Target, the sulfur reduction protein DsrE: MSDLKLVLHVSEADRWHAALGNLVNLTALDDVPDVRVVANGSAVYVLQGEHDQLSHMAKAAAKGVVFQVCQNSLKAHDIPEKALPEWAATVPNGVLALAEAQQGGFAYIKP

Starting binder, a nanobody (VHH) of 113 residues: DVQLQASGGGSVQAGGSLRLSCVASQNVESFFWMGWYRQVPGSQRERVALIHKEDTRYAGSVEGRFTISRDNAKNSIYLQMNNLKPEDSAVYYCRAFSRGLYWGQGTQVTVSS

Computed backbone of the complex, before any changes:
């Protein structure tokens, strides 16, 4: 496991294809970084139901990627927390979670 | 509301062994990834060992010396640390992930030459 720490910020639903490409490449490394994903804004809409992108997120989570979902964004989109998959965590405020990750040494990446 | 209680730290001479324990307030099978992290003063917290189901992962610096394991009956994970080196000296934290990211309090490991 690498000493590198990355936080990917996905704030728009149509950016998941790029973020997932990044996650596939990062999790395929011999020395996998500590990867966190913070979803806010319209990106949270994709984290429910059953579809191909969600299956790819589940594979990334199974490889140790931590998914954090902004509670304020879920409320704004009328999405209950129980609609999220088991591997997704919630945080009260996505912007604050990004700041806290960076204070913890995570490099900020916006796909 | 998840609580994690880490214990088992202490002082040992180089080459010695310690076993860390982390007891969860709920069934450890309900968590996704669990693991051990460590921190030296002035540095960031770093991953040591992770476990999810049968999948285990180790930092390169501890691979072959440390073993992470899970005991579902005791709601616990463990870190068996063998052949300890002075560079393993740190505060060790357990972490669990299940709809939230939860940390235990640290337990100090000190390895003297």
């Amino acid at each position: 496991m690498s000493d590198l720490k990355l936080v990917l910020h996905v704030s728009e639903a149509d950016r998941w294809h790029a973020a997932l490409g990044n996650l596939v490449n990062l999790t395929a490394l011999d020395d996998v970084p500590d990867v966190r994903v913070v979803a806010n804004g319209s990106a949270v809409y994709v984290l429910q139901g059953e579809h191909d992108q969600l299956s790819h997120m589940a594979k990334a989570a199974a490889k140790g990627v931590v998914f954090q979902v902004c509670q304020n964004s879920l409320k704004a989109h009328d999405i209950p927390e129980k609609a999220l998959p088991e591997w997704a965590a919630t945080v009260p405020n996505g912007v604050l979670a990004l700041a806290e990750a960076q204070q913890g040494g995570f490099a900020y990446i916006k796909p | 509301d998840v609580q994690l209680q880490a214990s088992g730290g202490g002082s040992v001479q180089a080459g010695g062994s310690l076993r860390l324990s982390c007891v969860a307030s709920q069934n450890v099978e309900s968590f996704f990834w669990m693991g051990w992290y460590r921190q030296v003063p002035g540095s960031q917290r770093e991953r040591v060992a992770l476990i999810h189901k049968e999948d285990t992962r180790y930092a390169g610096s501890v691979e072959g010396r440390f073993t992470i394991s899970r005991d579902n009956a005791k709601n616990s994970i463990y870190l068996q640390m063998n052949n300890l080196k002075p560079e393993d000296s740190a505060v060790y934290y357990c972490r669990a992930f299940s709809r939230g990211l939860y940390w235990g309090q640290g337990t100090q490991v000190t390895v003297s030459s």

The site takes in the target's N-terminus (M1 to K5), its V32 to D34 segment, the helix end and strand from A61 to Q68, the stretch from E81 to T90, and an edge around G104. At the start, binder F32 and W33 in CDR1 sit by target A62, while CDR2 and framework R47 gather around target M1. In CDR3, binder F97 rests against target V66 and W87 to A89, and R99 reaches the target backbone at L84 and P85. Numbering is sequential along each chain and follows no antibody scheme.

All structures and binding outcomes here are computational estimates, and none has been measured. Each mutant is built from and compared with the template, the best design so far. Edited positions always belong to the binder.

## Mutant 1: positions 97 and 101

Once F to H at position 97 and L to F at position 101 are made in CDR3, the binder is predicted to grip more loosely than the template. H97 trades the phenyl ring's packing for a hydrogen bond to the backbone of target W87. F101 settles against target V66 and Q68, while binder F32 loses target A62. Placing a polar ring on a nonpolar patch may be costly, but neither edit is isolated.

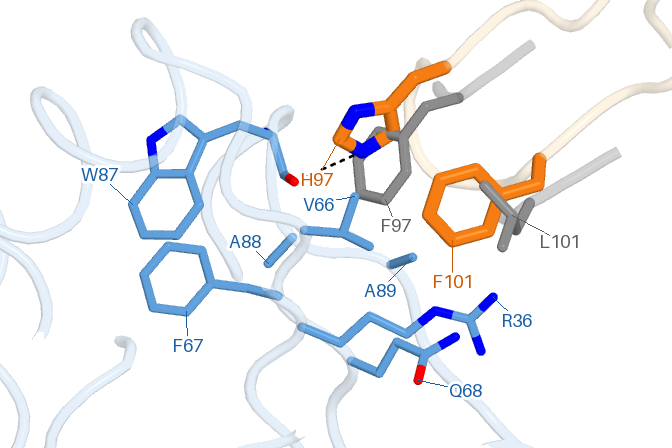
F to H at 97 and L to F at 101 near target V66, Q68 and W87, with old side chains gray, new ones orange and target residues blue. Each close-up shows one of several predicted models, with close polar atoms joined by dashes; the text follows the consensus of the predictions, so the two can differ.

## Mutant 2: position 97

Once F to V at position 97 is introduced, the nanobody becomes a tighter binder in the prediction, and this mutant is the new template. Valine only grazes target V66 and W87, where phenylalanine packs. Elsewhere, binder R99 gains a backbone-to-backbone hydrogen bond with target T90, and binder E46 a salt bridge with target K5. A compact nonpolar residue may let the surrounding loop seat better.

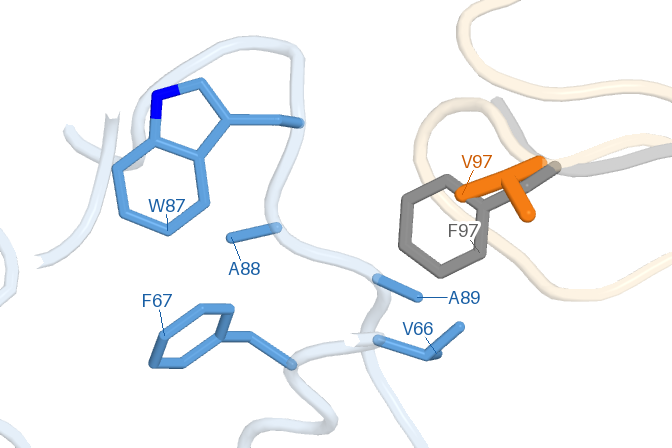
F to V at 97 beside target V66, W87 and A89.

## Mutant 3: position 58

Compared with the template, the binder carrying Y to F at position 58 shows essentially no change in predicted affinity. This CDR2 residue goes from brushing target M1 to a hydrogen bond between their backbones, which needs no particular side chain. The hydroxyl appears dispensable, and the template keeps Y58.

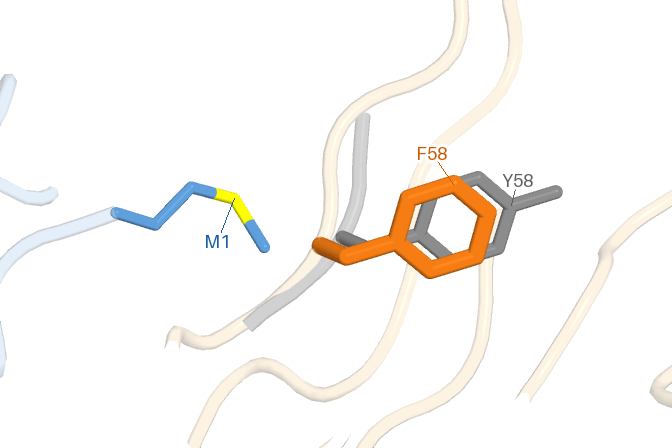
Y to F at 58 beside target M1.

## Mutant 4: position 99

R to V at position 99, in CDR3, strongly disfavors modelled binding and is dropped. Arginine donates hydrogen bonds to the target backbone at E81, L84 and P85, while its main chain pairs with target T90. Valine has neither the reach nor the side-chain donors, which probably explains the loss, although the mutant cannot be placed reliably on the target.

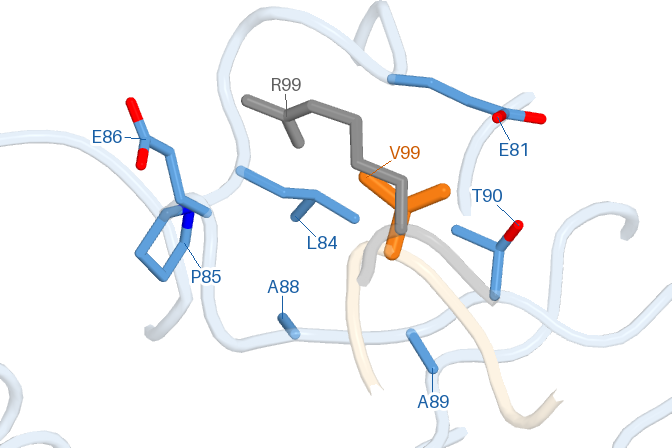
R to V at 99, laid onto the template's pose near target E81, L84, P85 and T90.

## Mutant 5: position 29

If E to D at position 29 is engineered into CDR1, the target is expected to find the binder much the same partner. Neither acid makes lasting contact with the target, so shortening it plausibly matters little. The salt bridge from binder E46 to target K5 disappears at no evident cost. The template stands.

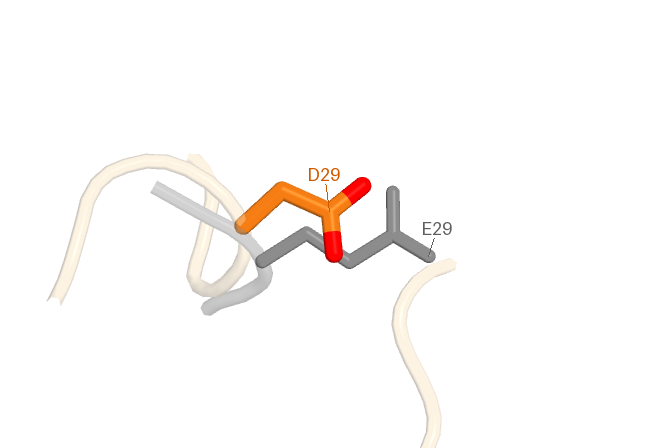
E to D at 29, with no target residue close enough to draw.

## Mutant 6: positions 57 and 58

The edits under evaluation are R to K at position 57 and Y to F at position 58, and the resulting binder is computed to be about as tight as the template. Lysine preserves arginine's packing against target M1 and its hydrogen bond to the backbone of target K63. F58 again pairs with the main chain of target M1. Neither conservative edit is carried forward.

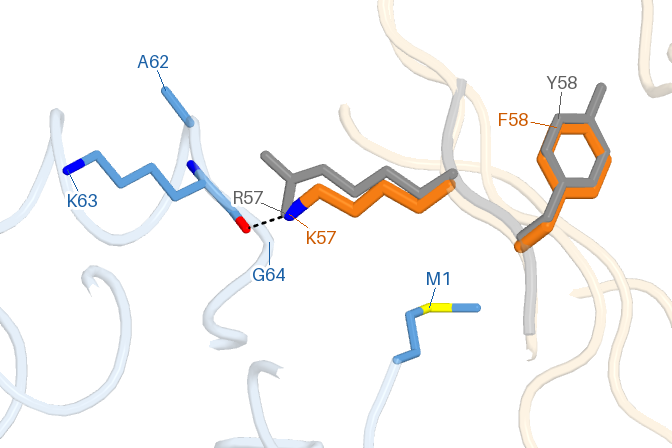
R to K at 57 and Y to F at 58 near target M1 and K63.

## Mutant 7: position 98

Once S to T at position 98 is made, the binder is expected to grip about as tightly as the template. Serine skims target E86 to A89, and threonine skims only E86. Neighboring binder R99 adds packing and a backbone hydrogen bond with target E86, but these bring no clear benefit, and S98 stays.

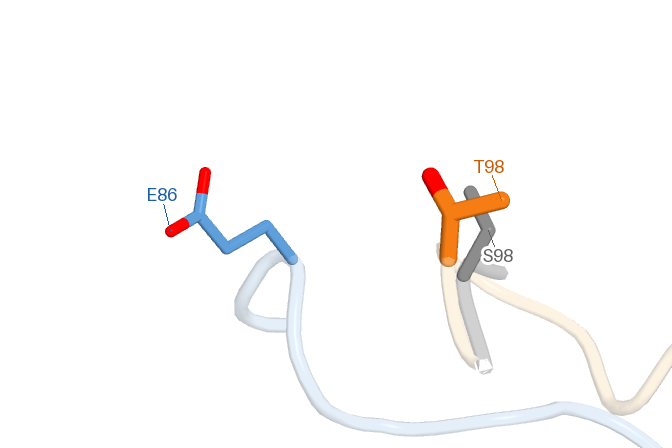
S to T at 98 beside target E86.

## Mutant 8: position 57

With R to K at position 57 introduced alone, the modelled binder becomes neither tighter nor weaker. Either long, basic side chain lies against target M1 and bonds to the backbone of target K63. Binder R99 gains a hydrogen bond to target T90, and binder E46 loses its bridge to target K5. The template keeps arginine.

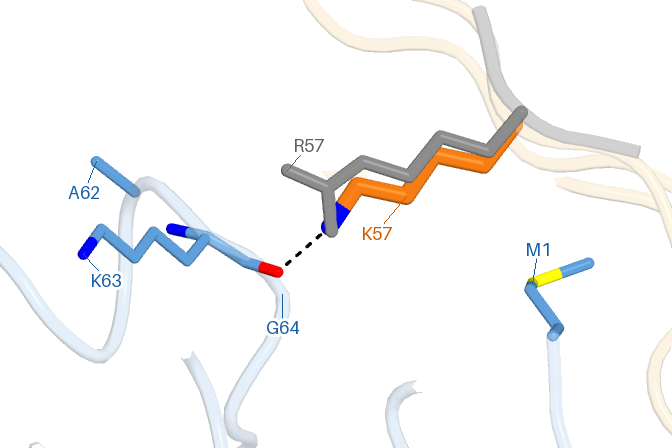
R to K at 57 near target M1 and K63.

## Mutant 9: position 32

Against the template, the binder carrying F to V at position 32 shows about the same computed affinity. In CDR1, phenylalanine covers target A61, A62 and W87, whereas valine holds only W87. Binder V97 closes onto target V66, and the bridge from binder E46 to target K5 is lost. A smaller hydrophobe seems sufficient, though it is not adopted.

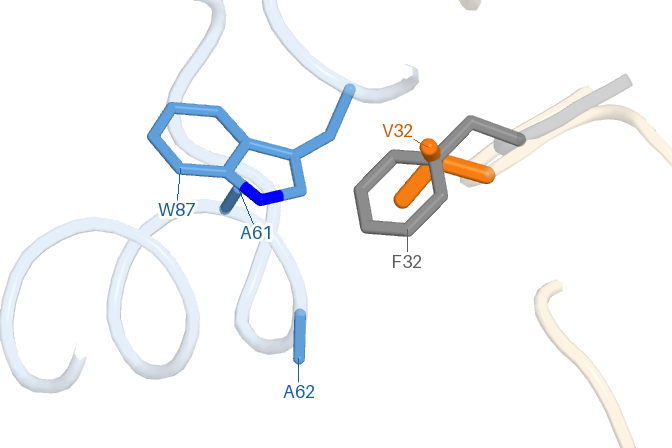
F to V at 32 near target A61, A62 and W87.

## Mutant 10: position 32

F to D at position 32 is predicted to disfavor binding severely, leaving no trustworthy bound arrangement. In the template's pose, aspartate would put a charge against nonpolar target A61, A62 and W87. Since valine is tolerated, the likely problem is stripping water from a carboxylate, more than losing the ring. F32 stays.

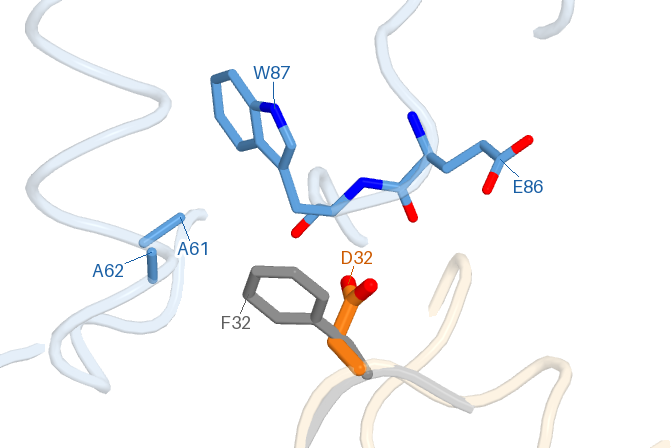
F to D at 32, laid onto the template's pose near target A61, A62, E86 and W87.

## Mutant 11: position 100

If G to R at position 100 is built into CDR3, the target is predicted to find the binder a tighter partner. Glycine makes only glancing contact with target A89 and T90. Arginine forms a salt bridge with target E81 and a hydrogen bond to T90, and binder R99 adds a bond to the backbone of target A88. Length and positive charge appear to recruit an acid that glycine cannot reach. This becomes the template, carrying V97 and R100.

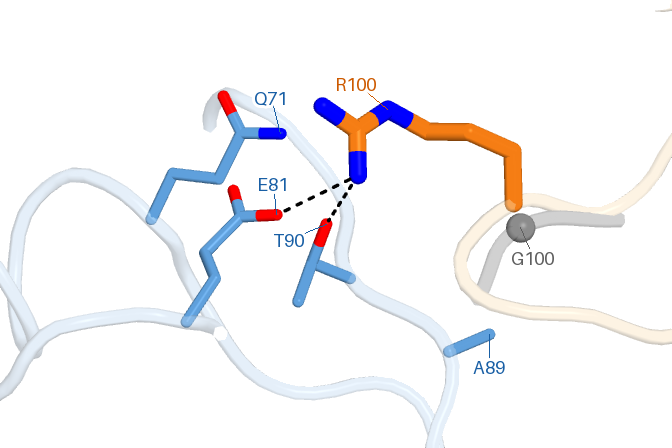
G to R at 100 near target E81, A89 and T90.

## Mutant 12: position 100

Here R to N at position 100 is evaluated, and the result is a looser predicted binder than the template. The links to target E81 and T90 give way to faint contact with A89 and T90. Asparagine is polar but short and neutral, which suggests that polarity alone is not enough. R100 is retained.

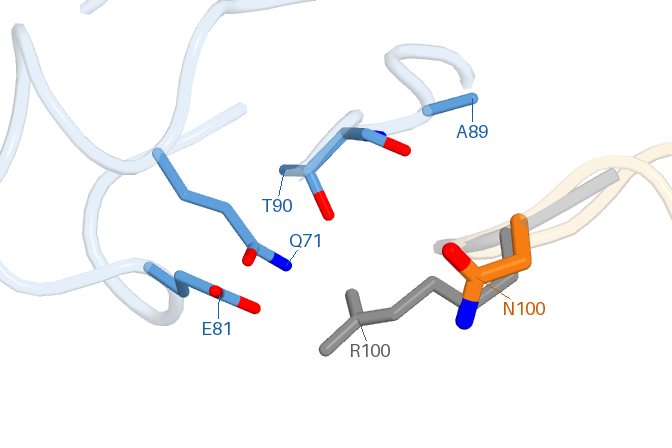
R to N at 100 near target E81, A89 and T90.

## Mutant 13: positions 97 and 98

Once V to T at position 97 and S to T at position 98 are made, the binder is expected to hold the target more loosely, so the template stands. T97 loses valine's light touch on target V66 and W87, while T98 stays marginal, near target A89. The edit at 98 is neutral on the earlier template, so suspicion falls on 97, where threonine keeps valine's shape but brings a hydroxyl to a nonpolar patch.

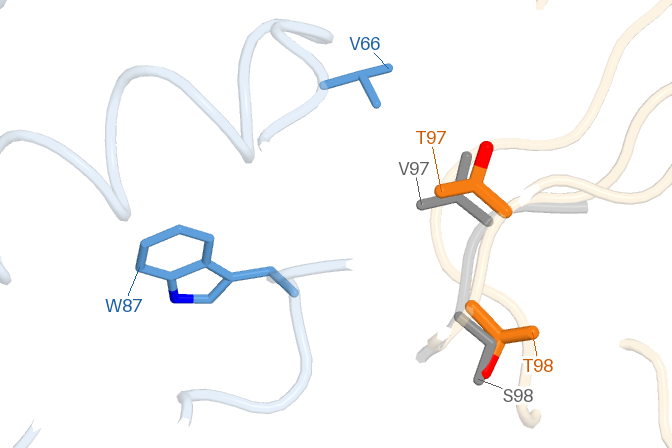
V to T at 97 and S to T at 98 with target V66 and W87.

## Mutant 14: position 58

Once Y to W at position 58 is introduced, predicted binding is neither tighter nor weaker. The backbone hydrogen bond that Y58 makes with target M1 in this template fades to slight contact. The larger ring finds no new packing and is not kept.

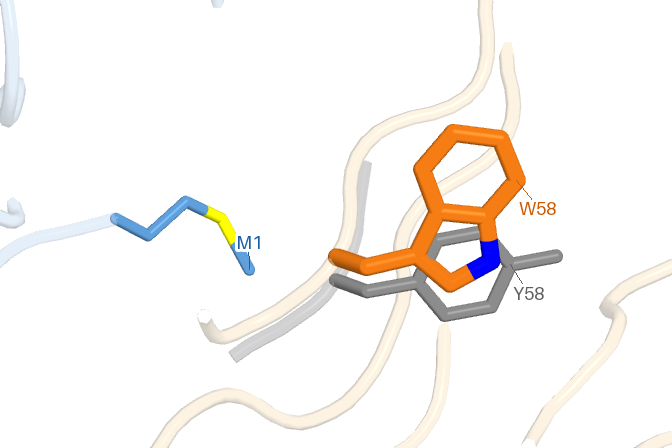
Y to W at 58 beside target M1.

## Mutant 15: position 97

Relative to the template, the binder carrying V to P at position 97 shows a large loss of predicted affinity and is discarded. No dependable pose emerges, and valine's slight contacts with target V66 and W87 hardly explain so large a drop. Proline lacks a backbone NH and restricts the chain's geometry, so it may distort CDR3.

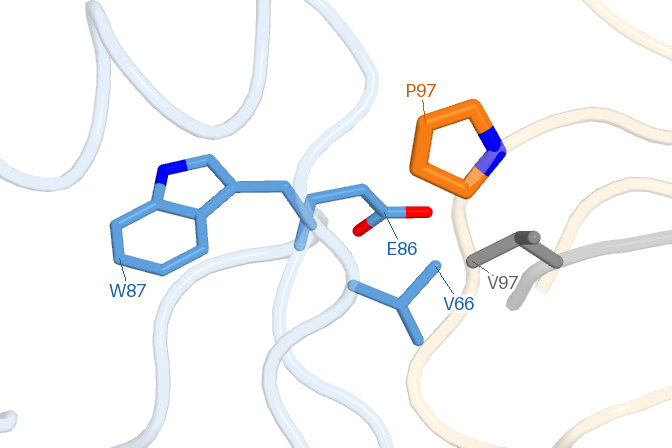
V to P at 97, laid onto the template's pose near target V66, E86 and W87.

## Mutant 16: positions 57 and 100

Together, R to S at position 57 and R to S at position 100 disfavor computed binding, and neither is kept. S57 still lies against target M1 but loses K63, and S100 gives up the bonds to target E81 and T90. Other contacts shift, with binder H52 replacing W33 against target A62. The loss at 100 echoes the asparagine mutant and may be the main cause, but the pair does not separate the two.

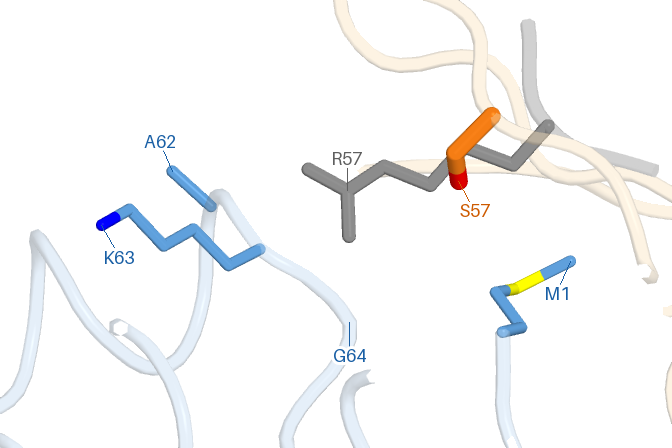
R to S at 57 near target M1, A62 and K63.

## Mutant 17: positions 33 and 101

If W to I at position 33 and L to I at position 101 are engineered in, the target is expected to find the binder a tighter partner, and both edits enter the template. I33 gives up tryptophan's hydrogen bonds to the target backbone at A61 and A62, along with its close packing. I101 extends leucine's contact with target V66 to Q68 and A89. Binder H52 meets target A62, and binder F32 and R99 engage target E86, though some contacts elsewhere lapse. A better fit at 101 may outweigh the losses, or less bulk at 33 may help the binder settle; neither edit can be credited alone.

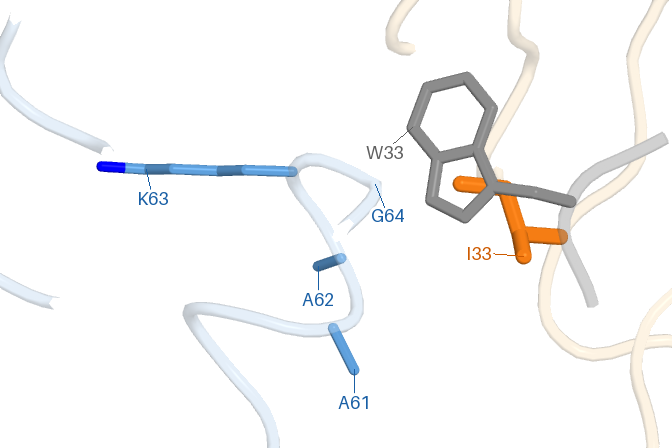
W to I at 33 near target A61, A62, K63 and G64.

## Mutant 18: positions 57 and 58

The edits evaluated are R to G at position 57 and Y to L at position 58, and the modelled binder is about as tight as the template, which stays. Glycine gives up packing against target M1 and K63, while L58 keeps the backbone bond with target M1. Binder R47 also loses its hydrogen bond to target S2 and its salt bridge with D34. These contacts apparently contribute little.

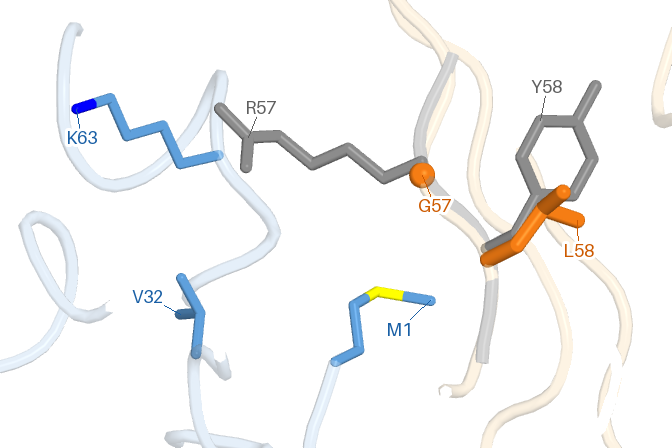
R to G at 57 and Y to L at 58 near target M1, V32 and K63.

## The resulting design

The best design is mutant 17, carrying W to I at position 33, F to V at position 97, G to R at position 100 and L to I at position 101. It is predicted to bind far better than the start, with a confidently modelled interface.

Final sequence: DVQLQASGGGSVQAGGSLRLSCVASQNVESFFIMGWYRQVPGSQRERVALIHKEDTRYAGSVEGRFTISRDNAKNSIYLQMNNLKPEDSAVYYCRAVSRRIYWGQGTQVTVSS

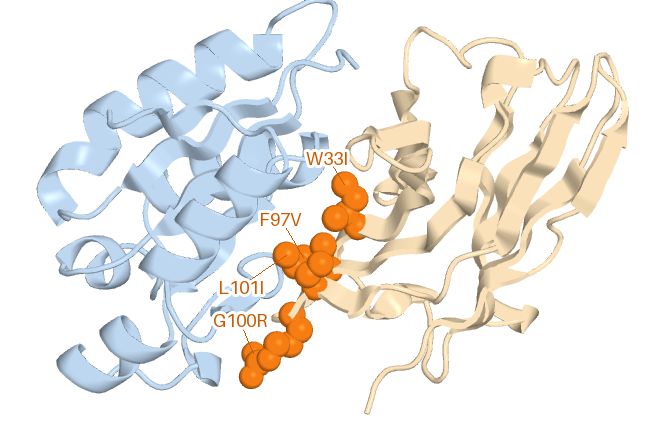
The whole final complex, with the target pale blue, the binder pale orange and side chains that differ from the start as orange spheres.

## What DsrE wants from a binder

The predictions favor a CDR3 anchored on the target's E81 to T90 stretch by two arginines: R99 to hydrogen-bond with the target backbone, and R100 to reach target E81 and T90. Around them, they favor nonpolar side chains: a compact valine at 97, and phenylalanine or valine at 32 against target W87. Isoleucine at 101, over target V66, Q68 and A89, is favored as a pair with isoleucine at 33.

Binder positions 29, 57, 58 and 98 accept substitutions with little predicted effect, even though 57 and 58 contact the target. Framework residues 44 to 47 also meet the target but remain untested by edits. The predictions argue against short, neutral replacements for R99 or R100, an acid at 32, proline at 97 and, less certainly, a polar side chain at 97.